# Reading a minibinder's interface with a DUF2116 family protein

The surface this binder covers is a stretch of beta strands and neighbouring loops on a DUF2116 family Zn-ribbon domain-containing protein from Cytophagales. It offers backbone groups for hydrogen bonding, along with hydrophobic, polar and positively charged side chains. Every complex described here is a computed model, and every binding outcome is a prediction rather than a measurement.

Target sequence: MDHQKCQTCDKPLVGRIDKRFCDSQCRANFHNRHKRKTERVIAAVNRQIRKNRSILFKLCPDGKATVRKERLVDLGFSFQYFSSVYQEGSLTYYFSYEYGFAPILQQSRTEKVPVQKVLIIQYQEHMKGKFDPWKTA

Starting binder sequence: HRLLLPRPVLLDDGRIYQYILYRENGKETFIVKDRKGNPVTNPAEIQEVKEIIDRAIKYYGLQ

Folding the sequences together gives this model.
Amino acid sequence: MDHQKCQTCDKPLVGRIDKRFCDSQCRANFHNRHKRKTERVIAAVNRQIRKNRSILFKLCPDGKATVRKERLVDLGFSFQYFSSVYQEGSLTYYFSYEYGFAPILQQSRTEKVPVQKVLIIQYQEHMKGKFDPWKTA
Amino acid sequence: HRLLLPRPVLLDDGRIYQYILYRENGKETFIVKDRKGNPVTNPAEIQEVKEIIDRAIKYYGLQ
Repeated sequence: MDHQKCQTCDKPLVGRIDKRFCDSQCRANFHNRHKRKTERVIAAVNRQIRKNRSILFKLCPDGKATVRKERLVDLGFSFQYFSSVYQEGSLTYYFSYEYGFAPILQQSRTEKVPVQKVLIIQYQEHMKGKFDPWKTA
Repeated sequence: HRLLLPRPVLLDDGRIYQYILYRENGKETFIVKDRKGNPVTNPAEIQEVKEIIDRAIKYYGLQ
């Protein structure tokens, strides 16, 4: 059977088999470290969503726009994170607060292959509550 | 079941279609829906969308 080790400093523990920490200092340090780690993850995701919103705002001065995927990528946009979803027919928009994007493939007269783009829209009050992930698509 | 994620296609005349491609044991099913989500049954419209999607799959390596 392997020795029990302190969850903070990795030193071998002496005493009860359920002991987790050398002393109260190691216990406090472990909990403080864990809390800070969790808060850093939350803050990082929040920063990315706010960045996404700022990018969409800049690209959508008139409440709707169509832009190439590459432009969003170059500006540091992340397609992984959003705050809400709006669905209308065959289109699904992923919102960062009041601006949303929908991935599309656009036929091009000047390029031999369809171009990867996004549609960008600004939130409208009629969109509120118009997505239920429990309903059949 | 192998499901390619559906994504809308915007044609140069403004039409929007969603497509769904299933590949299962060498059998391929291609379904097209219009902007409102209604199935498209016109063979010419379906073929038009399929040709666009086939080019995108080939070029971008989507499988």

The binder has 63 residues, and all target residues discussed carry higher numbers. Each design is compared with the parent sequence, meaning the best design so far, which changes only when a design improves on it.

## The binder's loops and helix

Q: Binder Lys36, in a loop, only grazes target Gly89 and Ser90. What's the likely effect of K36R?

A: Likely no real change, so the parent sequence stays. Arginine skims the same residues, and exchanging positive side chains at this fringe probably matters little.

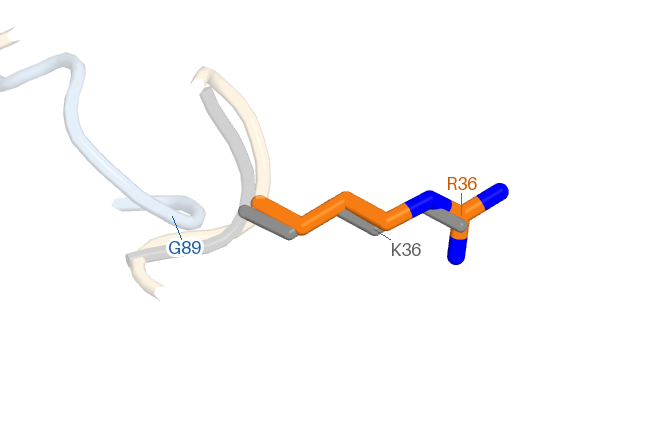
K36R beside target Gly89, with the old side chain gray, the new one orange and the target blue. Throughout, dashed lines are the polar contacts of just the one model drawn; the text goes by what most predictions agree on, which may be fewer bonds.

Q: In the binder's helix, Ile52 rests against target Gln107 and Pro114, Ala56 against Leu105 and Pro114, and Tyr59 against Val113. Where does a design with I52V, A56E and Y59H stand?

A: Level with the parent sequence in predicted binding. Val52 adds contact with Leu105, Glu56 leaves Pro114, and His59 keeps Val113. Elsewhere, binder Tyr60 loses its hydrogen bond to Pro114 while Gln18 gains one to Ser90, so gains and losses may cancel.

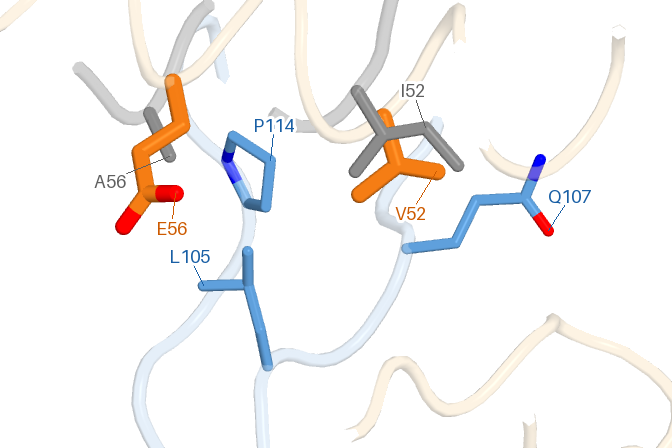
I52V and A56E with target Leu105, Gln107 and Pro114.

Q: Binder loop residue Arg7 lies against target Leu105. If we make R7M, do we lose affinity?

A: No, we are predicted to gain it, and R7M is carried forward. Methionine also meets Leu105, and binder Gln18 gains a hydrogen bond to the Ser90 backbone. An uncharged, greasy side chain plausibly suits leucine better than arginine does.

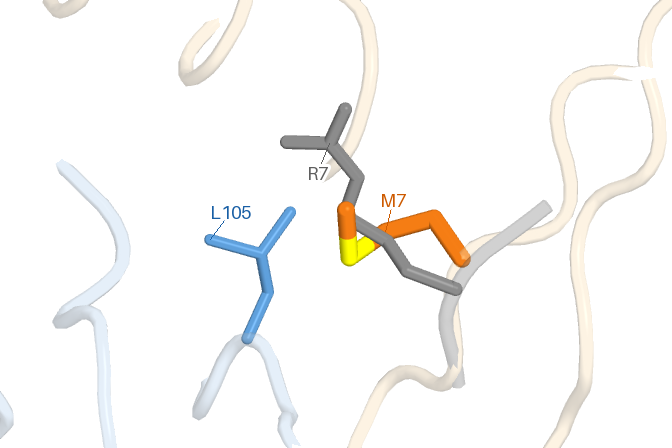
R7M beside target Leu105.

## The paired strands and their surroundings

Q: On the binder's first strand, Leu11 brushes target Gln107, while Asp12 hydrogen-bonds to Gln107 and forms a salt bridge with Arg109. Helix residue Glu48 has no lasting target contact. Is L11S with D12Y and E48K a gain, a loss or neutral?

A: A predicted gain, and all three mutations join the parent sequence. Ser11 makes backbone hydrogen bonds with Leu105 and Gln107, Tyr12 lies against Gln107, and Lys48 remains unengaged. Binder Val9 now pairs with target Pro103 and Leu105, while Met7 leaves Leu105. The strand seems to slip into a better register, or alignment with its partner, though no single mutation can take the credit.

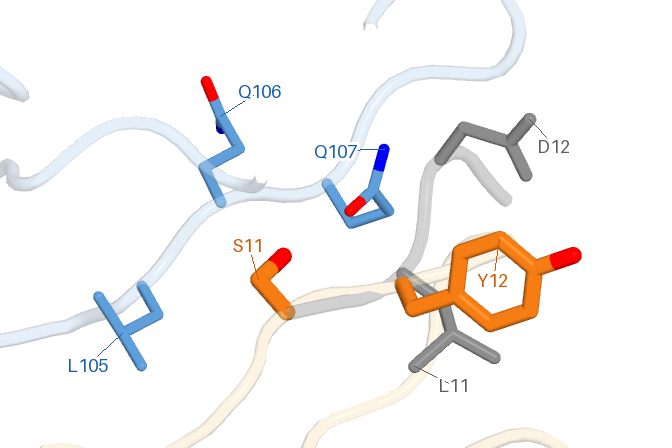
D12Y and L11S with target Leu105, Gln106 and Gln107, the old binder overlaid on the new pose.

Q: Binder Leu10 touches target Leu105, Arg35 bonds backbone to backbone with Ser90, and Tyr59 touches Val113. What's the likely effect of L10Y, R35L and Y59F?

A: Likely a large loss in binding. Those contacts persist and Tyr10 also reaches Pro114, but binder Val9 loses its bond to Pro103. The larger ring at position 10 may crowd the paired strands, although the other mutations could contribute.

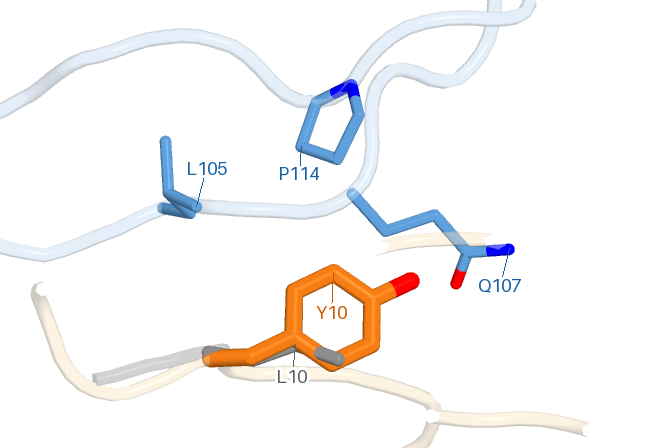
L10Y with target Leu105, Gln107 and Pro114.

Q: Gln18, on the binder's second strand, sits against target Ser90, to which loop residues Arg35 and Gly37 make backbone hydrogen bonds. Where do Q18L, R35N and G37Q leave us?

A: Behind the parent sequence in predicted binding. Asn35 still bonds to Ser90, but Leu18 hardly reaches it, Gln37 bonds to Gly89 instead, and binder Val9 loses its bond to Pro103. Together, the mutations may disturb a polar fit around Ser90.

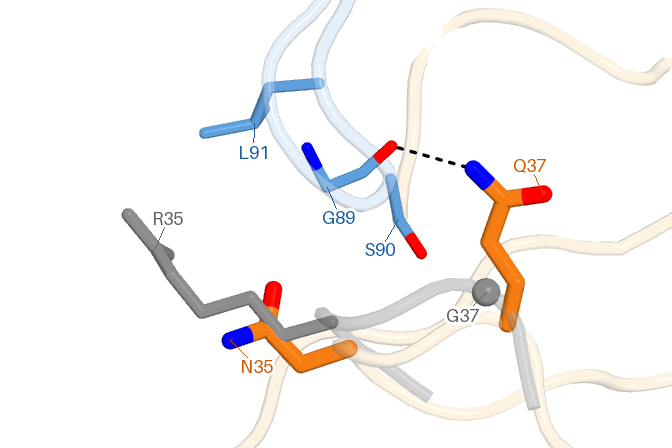
R35N and G37Q with target Gly89, Ser90 and Leu91.

Q: Ala56, in the binder's helix, nestles against target Pro114. If we make A56K, do we lose affinity?

A: Yes, predicted affinity falls sharply. Lys56 meets Leu105 instead, the binder shifts, and its Pro8 and Val9 lose hydrophobic contacts. Length alone is an incomplete explanation, since glutamate is tolerated here in an earlier combination. Positive charge may be unwelcome near the target loop bearing Arg109 and Lys112.

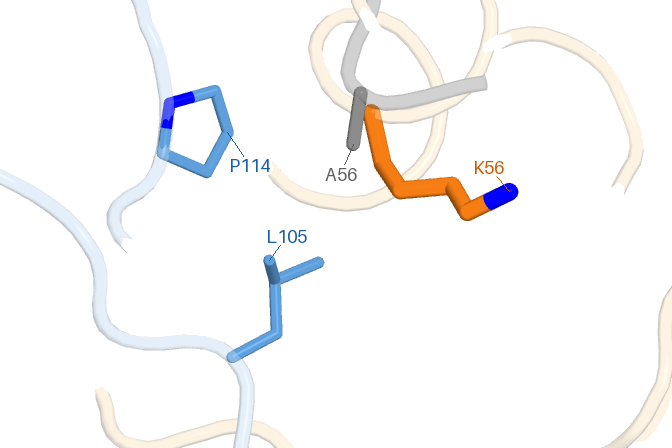
A56K with target Leu105 and Pro114.

Q: Binder Tyr12 leans on target Gln107. How would you label Y12D, which restores the starting residue: gain, loss or neutral?

A: A predicted loss. Asp12 touches Gln107 and Arg109 and makes backbone hydrogen bonds to both, but binder Pro8 pairs with Leu105 again and Val9 loses Leu91 and Pro103. Tyrosine apparently helps hold the newer strand register.

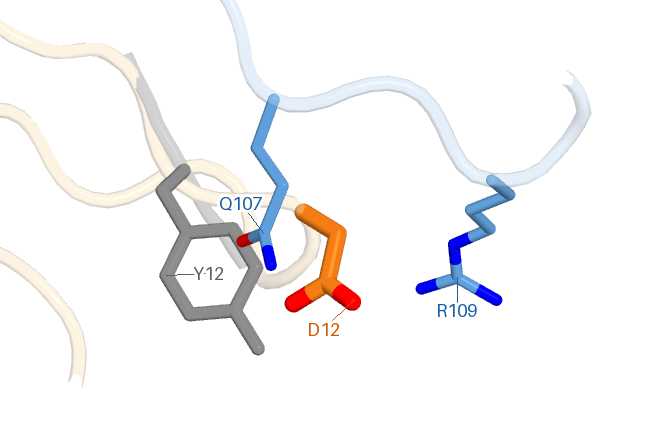
Y12D with target Gln107 and Arg109, the old binder overlaid on the new pose.

Q: Binder Tyr12 contacts target Gln107, loop residue Asp13 just grazes it, and Ala56 contacts Pro114. What's the likely effect of Y12M, D13L and A56G?

A: Likely a large loss in binding. The binder cannot be placed reliably, so its new contacts are unknown. Removing the ring and putting flexible glycine into a helix are both plausible causes, but neither is isolated.

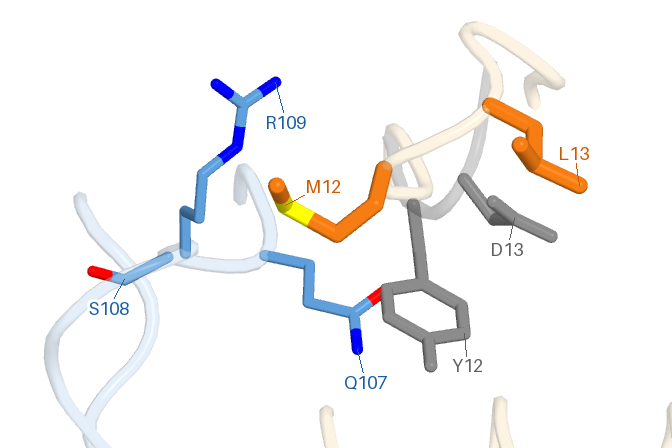
Y12M and D13L with target Gln107, Ser108 and Arg109.

Q: Y12Q exchanges the binder's ring against target Gln107 for an amide. Where does this design stand?

A: Far behind the parent sequence in predicted binding. Gln12 touches Gln107 and Arg109, with a backbone hydrogen bond to Gln107, and the strand contacts revert much as with aspartate. Since glutamine is neutral, the missing ring is a likelier shared cause than charge.

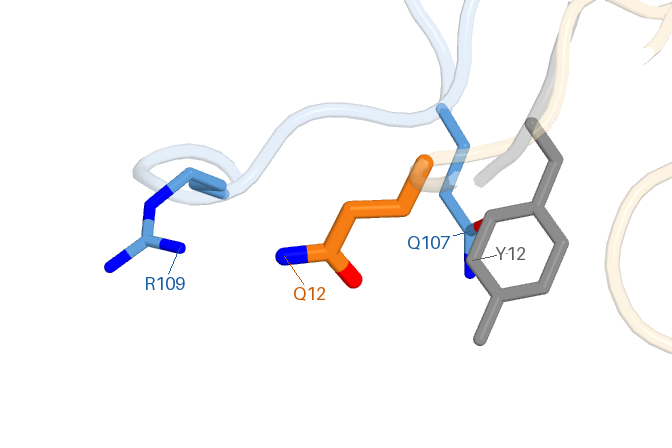
Y12Q with target Gln107 and Arg109.

## Around the target's Ser90 loop and adjoining strands

Q: Binder Lys36 still skims target Gly89 and Ser90. If we reverse its charge with K36D, do we lose affinity?

A: No, predicted affinity is kept. Asp36 brushes only Gly89, and the bonds from binder Val9 to Pro103 and Gly37 to Ser90 disappear. Both bonds look dispensable, and charge at position 36 seems unimportant.

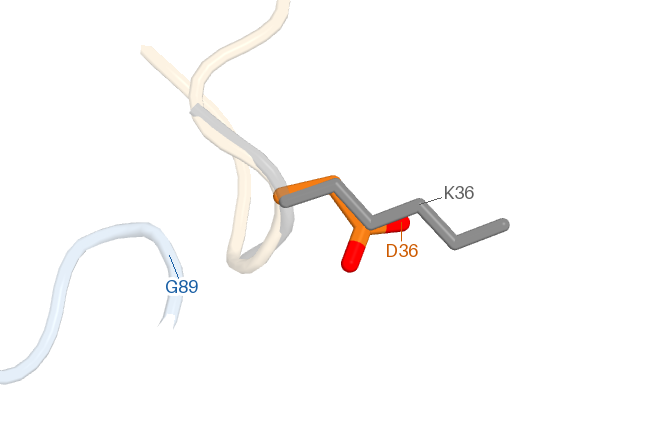
K36D beside target Gly89.

Q: Binder Val9 touches target Leu91 and Ile104 and pairs with Pro103 and Leu105. In the helix, Ile53 scarcely reaches Leu105, and Arg55 bonds to the Lys112 backbone. Is V9M with I53Y and R55S a gain, a loss or neutral?

A: Neutral, by prediction. Met9 touches Ser90 and Leu91 and stays paired with Leu105, Tyr53 settles against Leu105, and Ser55 loses the bond to Lys112. Added packing may offset the lost contacts.

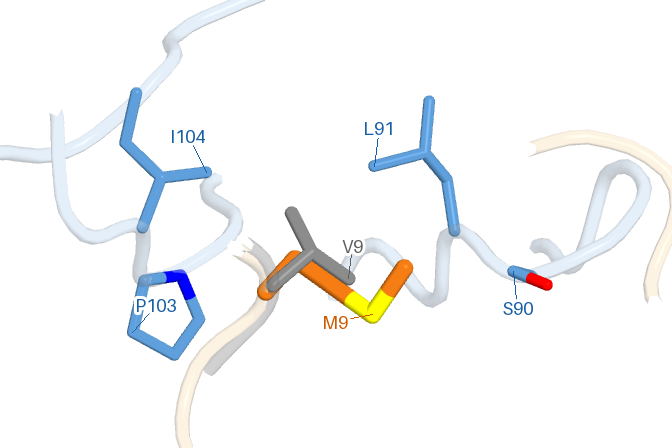
V9M with target Ser90, Leu91, Pro103 and Ile104.

Q: Tyr19, on the binder's second strand, makes glancing contact with target Leu105. What's the likely effect of Y19T?

A: Likely no real change. Threonine has no persistent target contact, and binder Val9 again loses its bond to Pro103. This ring probably contributes little to the interface.

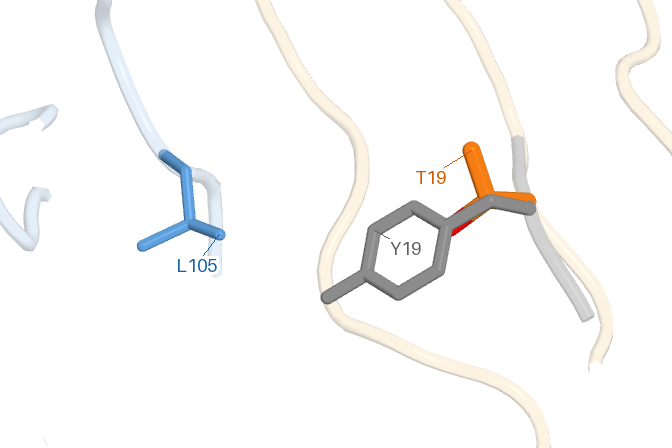
Y19T with target Leu105.

Q: Binder Val9 lies against target Leu91 and Ile104, Lys36 grazes Gly89 and Ser90, and Tyr59 meets Val113. Where does a design with V9T, K36D and Y59K stand?

A: Behind the parent sequence in predicted binding. Thr9 keeps Leu91 and the Leu105 pairing but loses Ile104 and Pro103, while Asp36 and Lys59 retain their neighbours. Since K36D alone is neutral, suspicion falls on polar threonine in a hydrophobic spot, on Lys59, or on the combination.

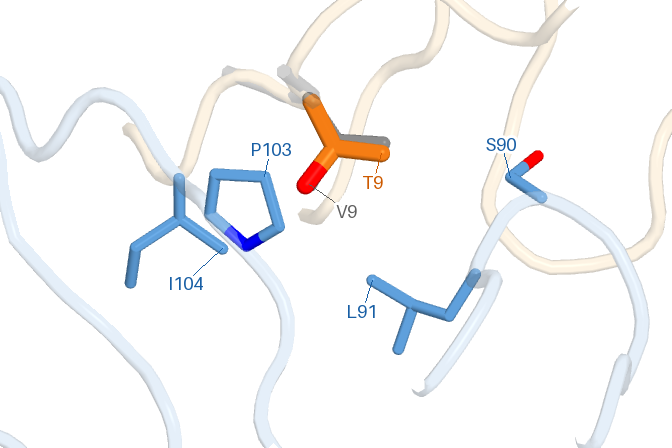
V9T with target Ser90, Leu91, Pro103 and Ile104.

Q: Binder Val9 also pairs through its backbone with target Pro103 and Leu105. If we make V9P, do we lose affinity?

A: No, affinity is expected to hold. Proline, which has no backbone NH, loses the Pro103 bond and also the Ile104 contact, but keeps Leu91 and the Leu105 pairing. These contacts resemble threonine's, suggesting that staying nonpolar may be what matters.

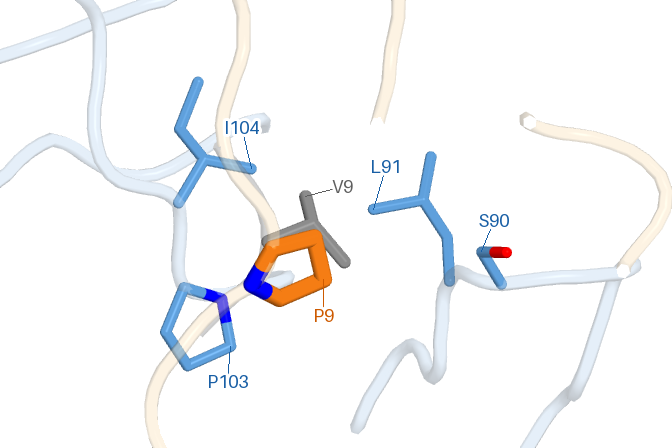
V9P with target Ser90, Leu91, Pro103 and Ile104.

## From target Leu105 to Pro114

Q: Ile53, in the binder's helix, only just reaches target Leu105. Would you label I53M a gain, a loss or neutral?

A: A predicted gain, and I53M enters the parent sequence. Met53 now rests against Leu105, as does binder Tyr60, while Gln18 gains a hydrogen bond to Ser90 and Gly37 loses one. The longer, flexible methionine probably fills a hydrophobic gap that isoleucine leaves open.

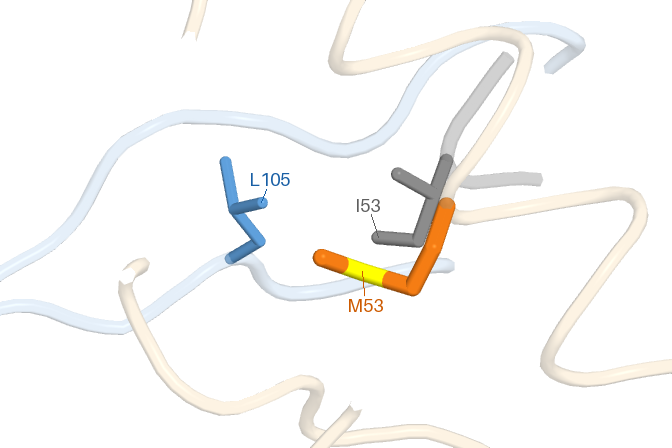
I53M beside target Leu105.

Q: Binder Ser11 pairs with target Leu105 and Gln107 and touches Gln106. What's the likely effect of S11Y?

A: Likely no real change. Tyrosine preserves all of these contacts despite its size, presumably because this strand position works mainly through its backbone.

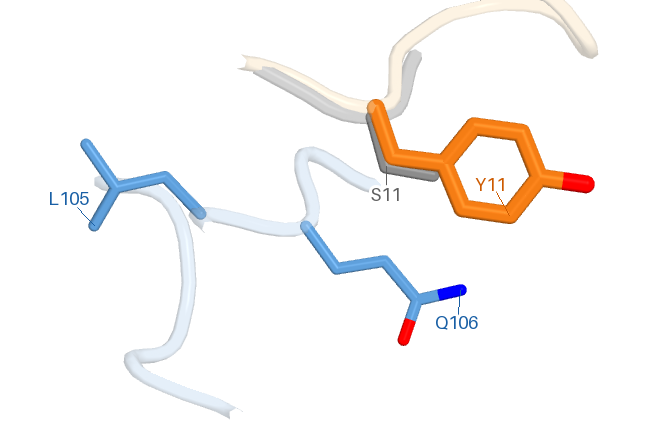
S11Y with target Leu105 and Gln106.

Q: Binder Ile52 sits against target Gln107 and Pro114. Where does the I52T design stand?

A: Level with the parent sequence in predicted binding. Threonine touches both residues too, and its branched shape may be enough for this partly polar site.

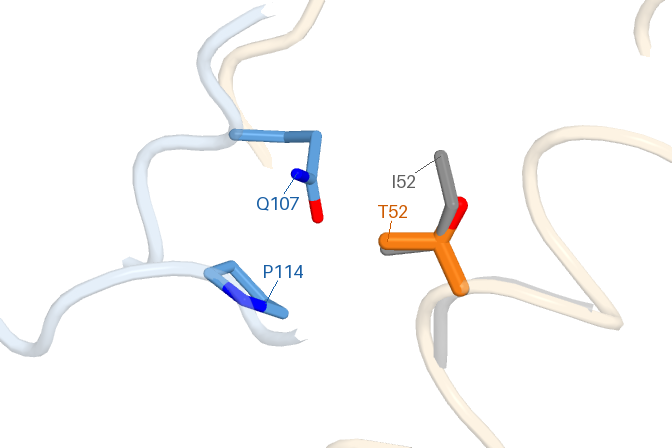
I52T with target Gln107 and Pro114.

Q: Binder Tyr59 rests on target Val113. If we make Y59K alone, do we lose affinity?

A: No, predicted affinity is kept. Lysine still meets Val113, probably through its hydrocarbon stem, although binder Tyr60 loses that contact. This points to V9T, or the combination, as the cause of the earlier loss, though the parent sequence now differs by I53M.

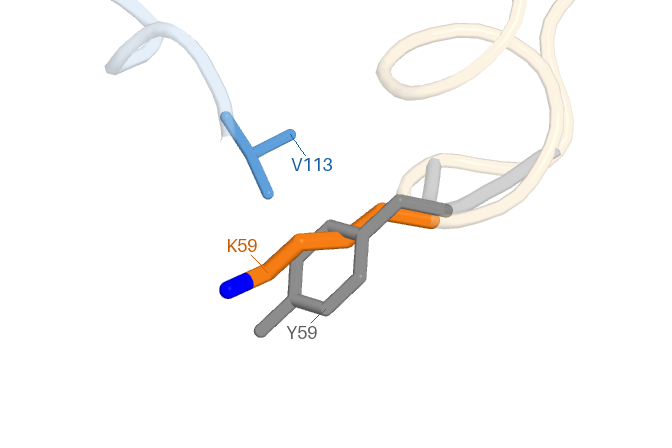
Y59K beside target Val113.

## The interface as a whole

The best design carries R7M, L11S, D12Y, E48K and I53M, and is predicted to bind far better than the starting binder.

Final binder sequence: HRLLLPMPVLSYDGRIYQYILYRENGKETFIVKDRKGNPVTNPAEIQKVKEIMDRAIKYYGLQ

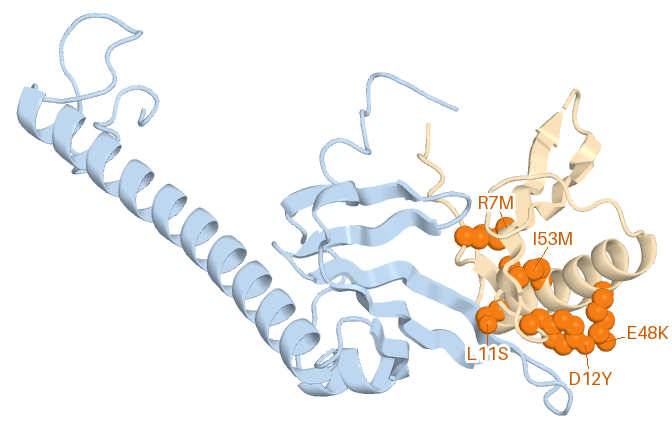
The final complex, with the target pale blue, the binder pale orange and side chains that differ from the start as orange spheres.

The predictions favor a binder strand paired with target Leu105 and Gln107 through the backbones of positions 9 and 11. Position 9 appears to suit nonpolar residues, position 11 accepts serine or tyrosine, and position 12 prefers tyrosine to aspartate or glutamine. Around target Leu105 they favor hydrophobic packing from binder Pro8, Leu10, Met53 and Tyr60, with Ala56 against Pro114. Methionine is preferred to arginine at position 7, at least in the starting register, and binder Gln18 and the backbones of Asp34 and Arg35 supply polar partners for target Ser90.

Binder positions 19, 36, 52 and 59 tolerate the single mutations tried. The predictions argue most clearly against lysine at 56 and aspartate or glutamine at 12. Evidence from combined mutations also suggests caution with a bulky ring at 10, threonine at 9, glycine at 56 and extensive changes facing target Ser90.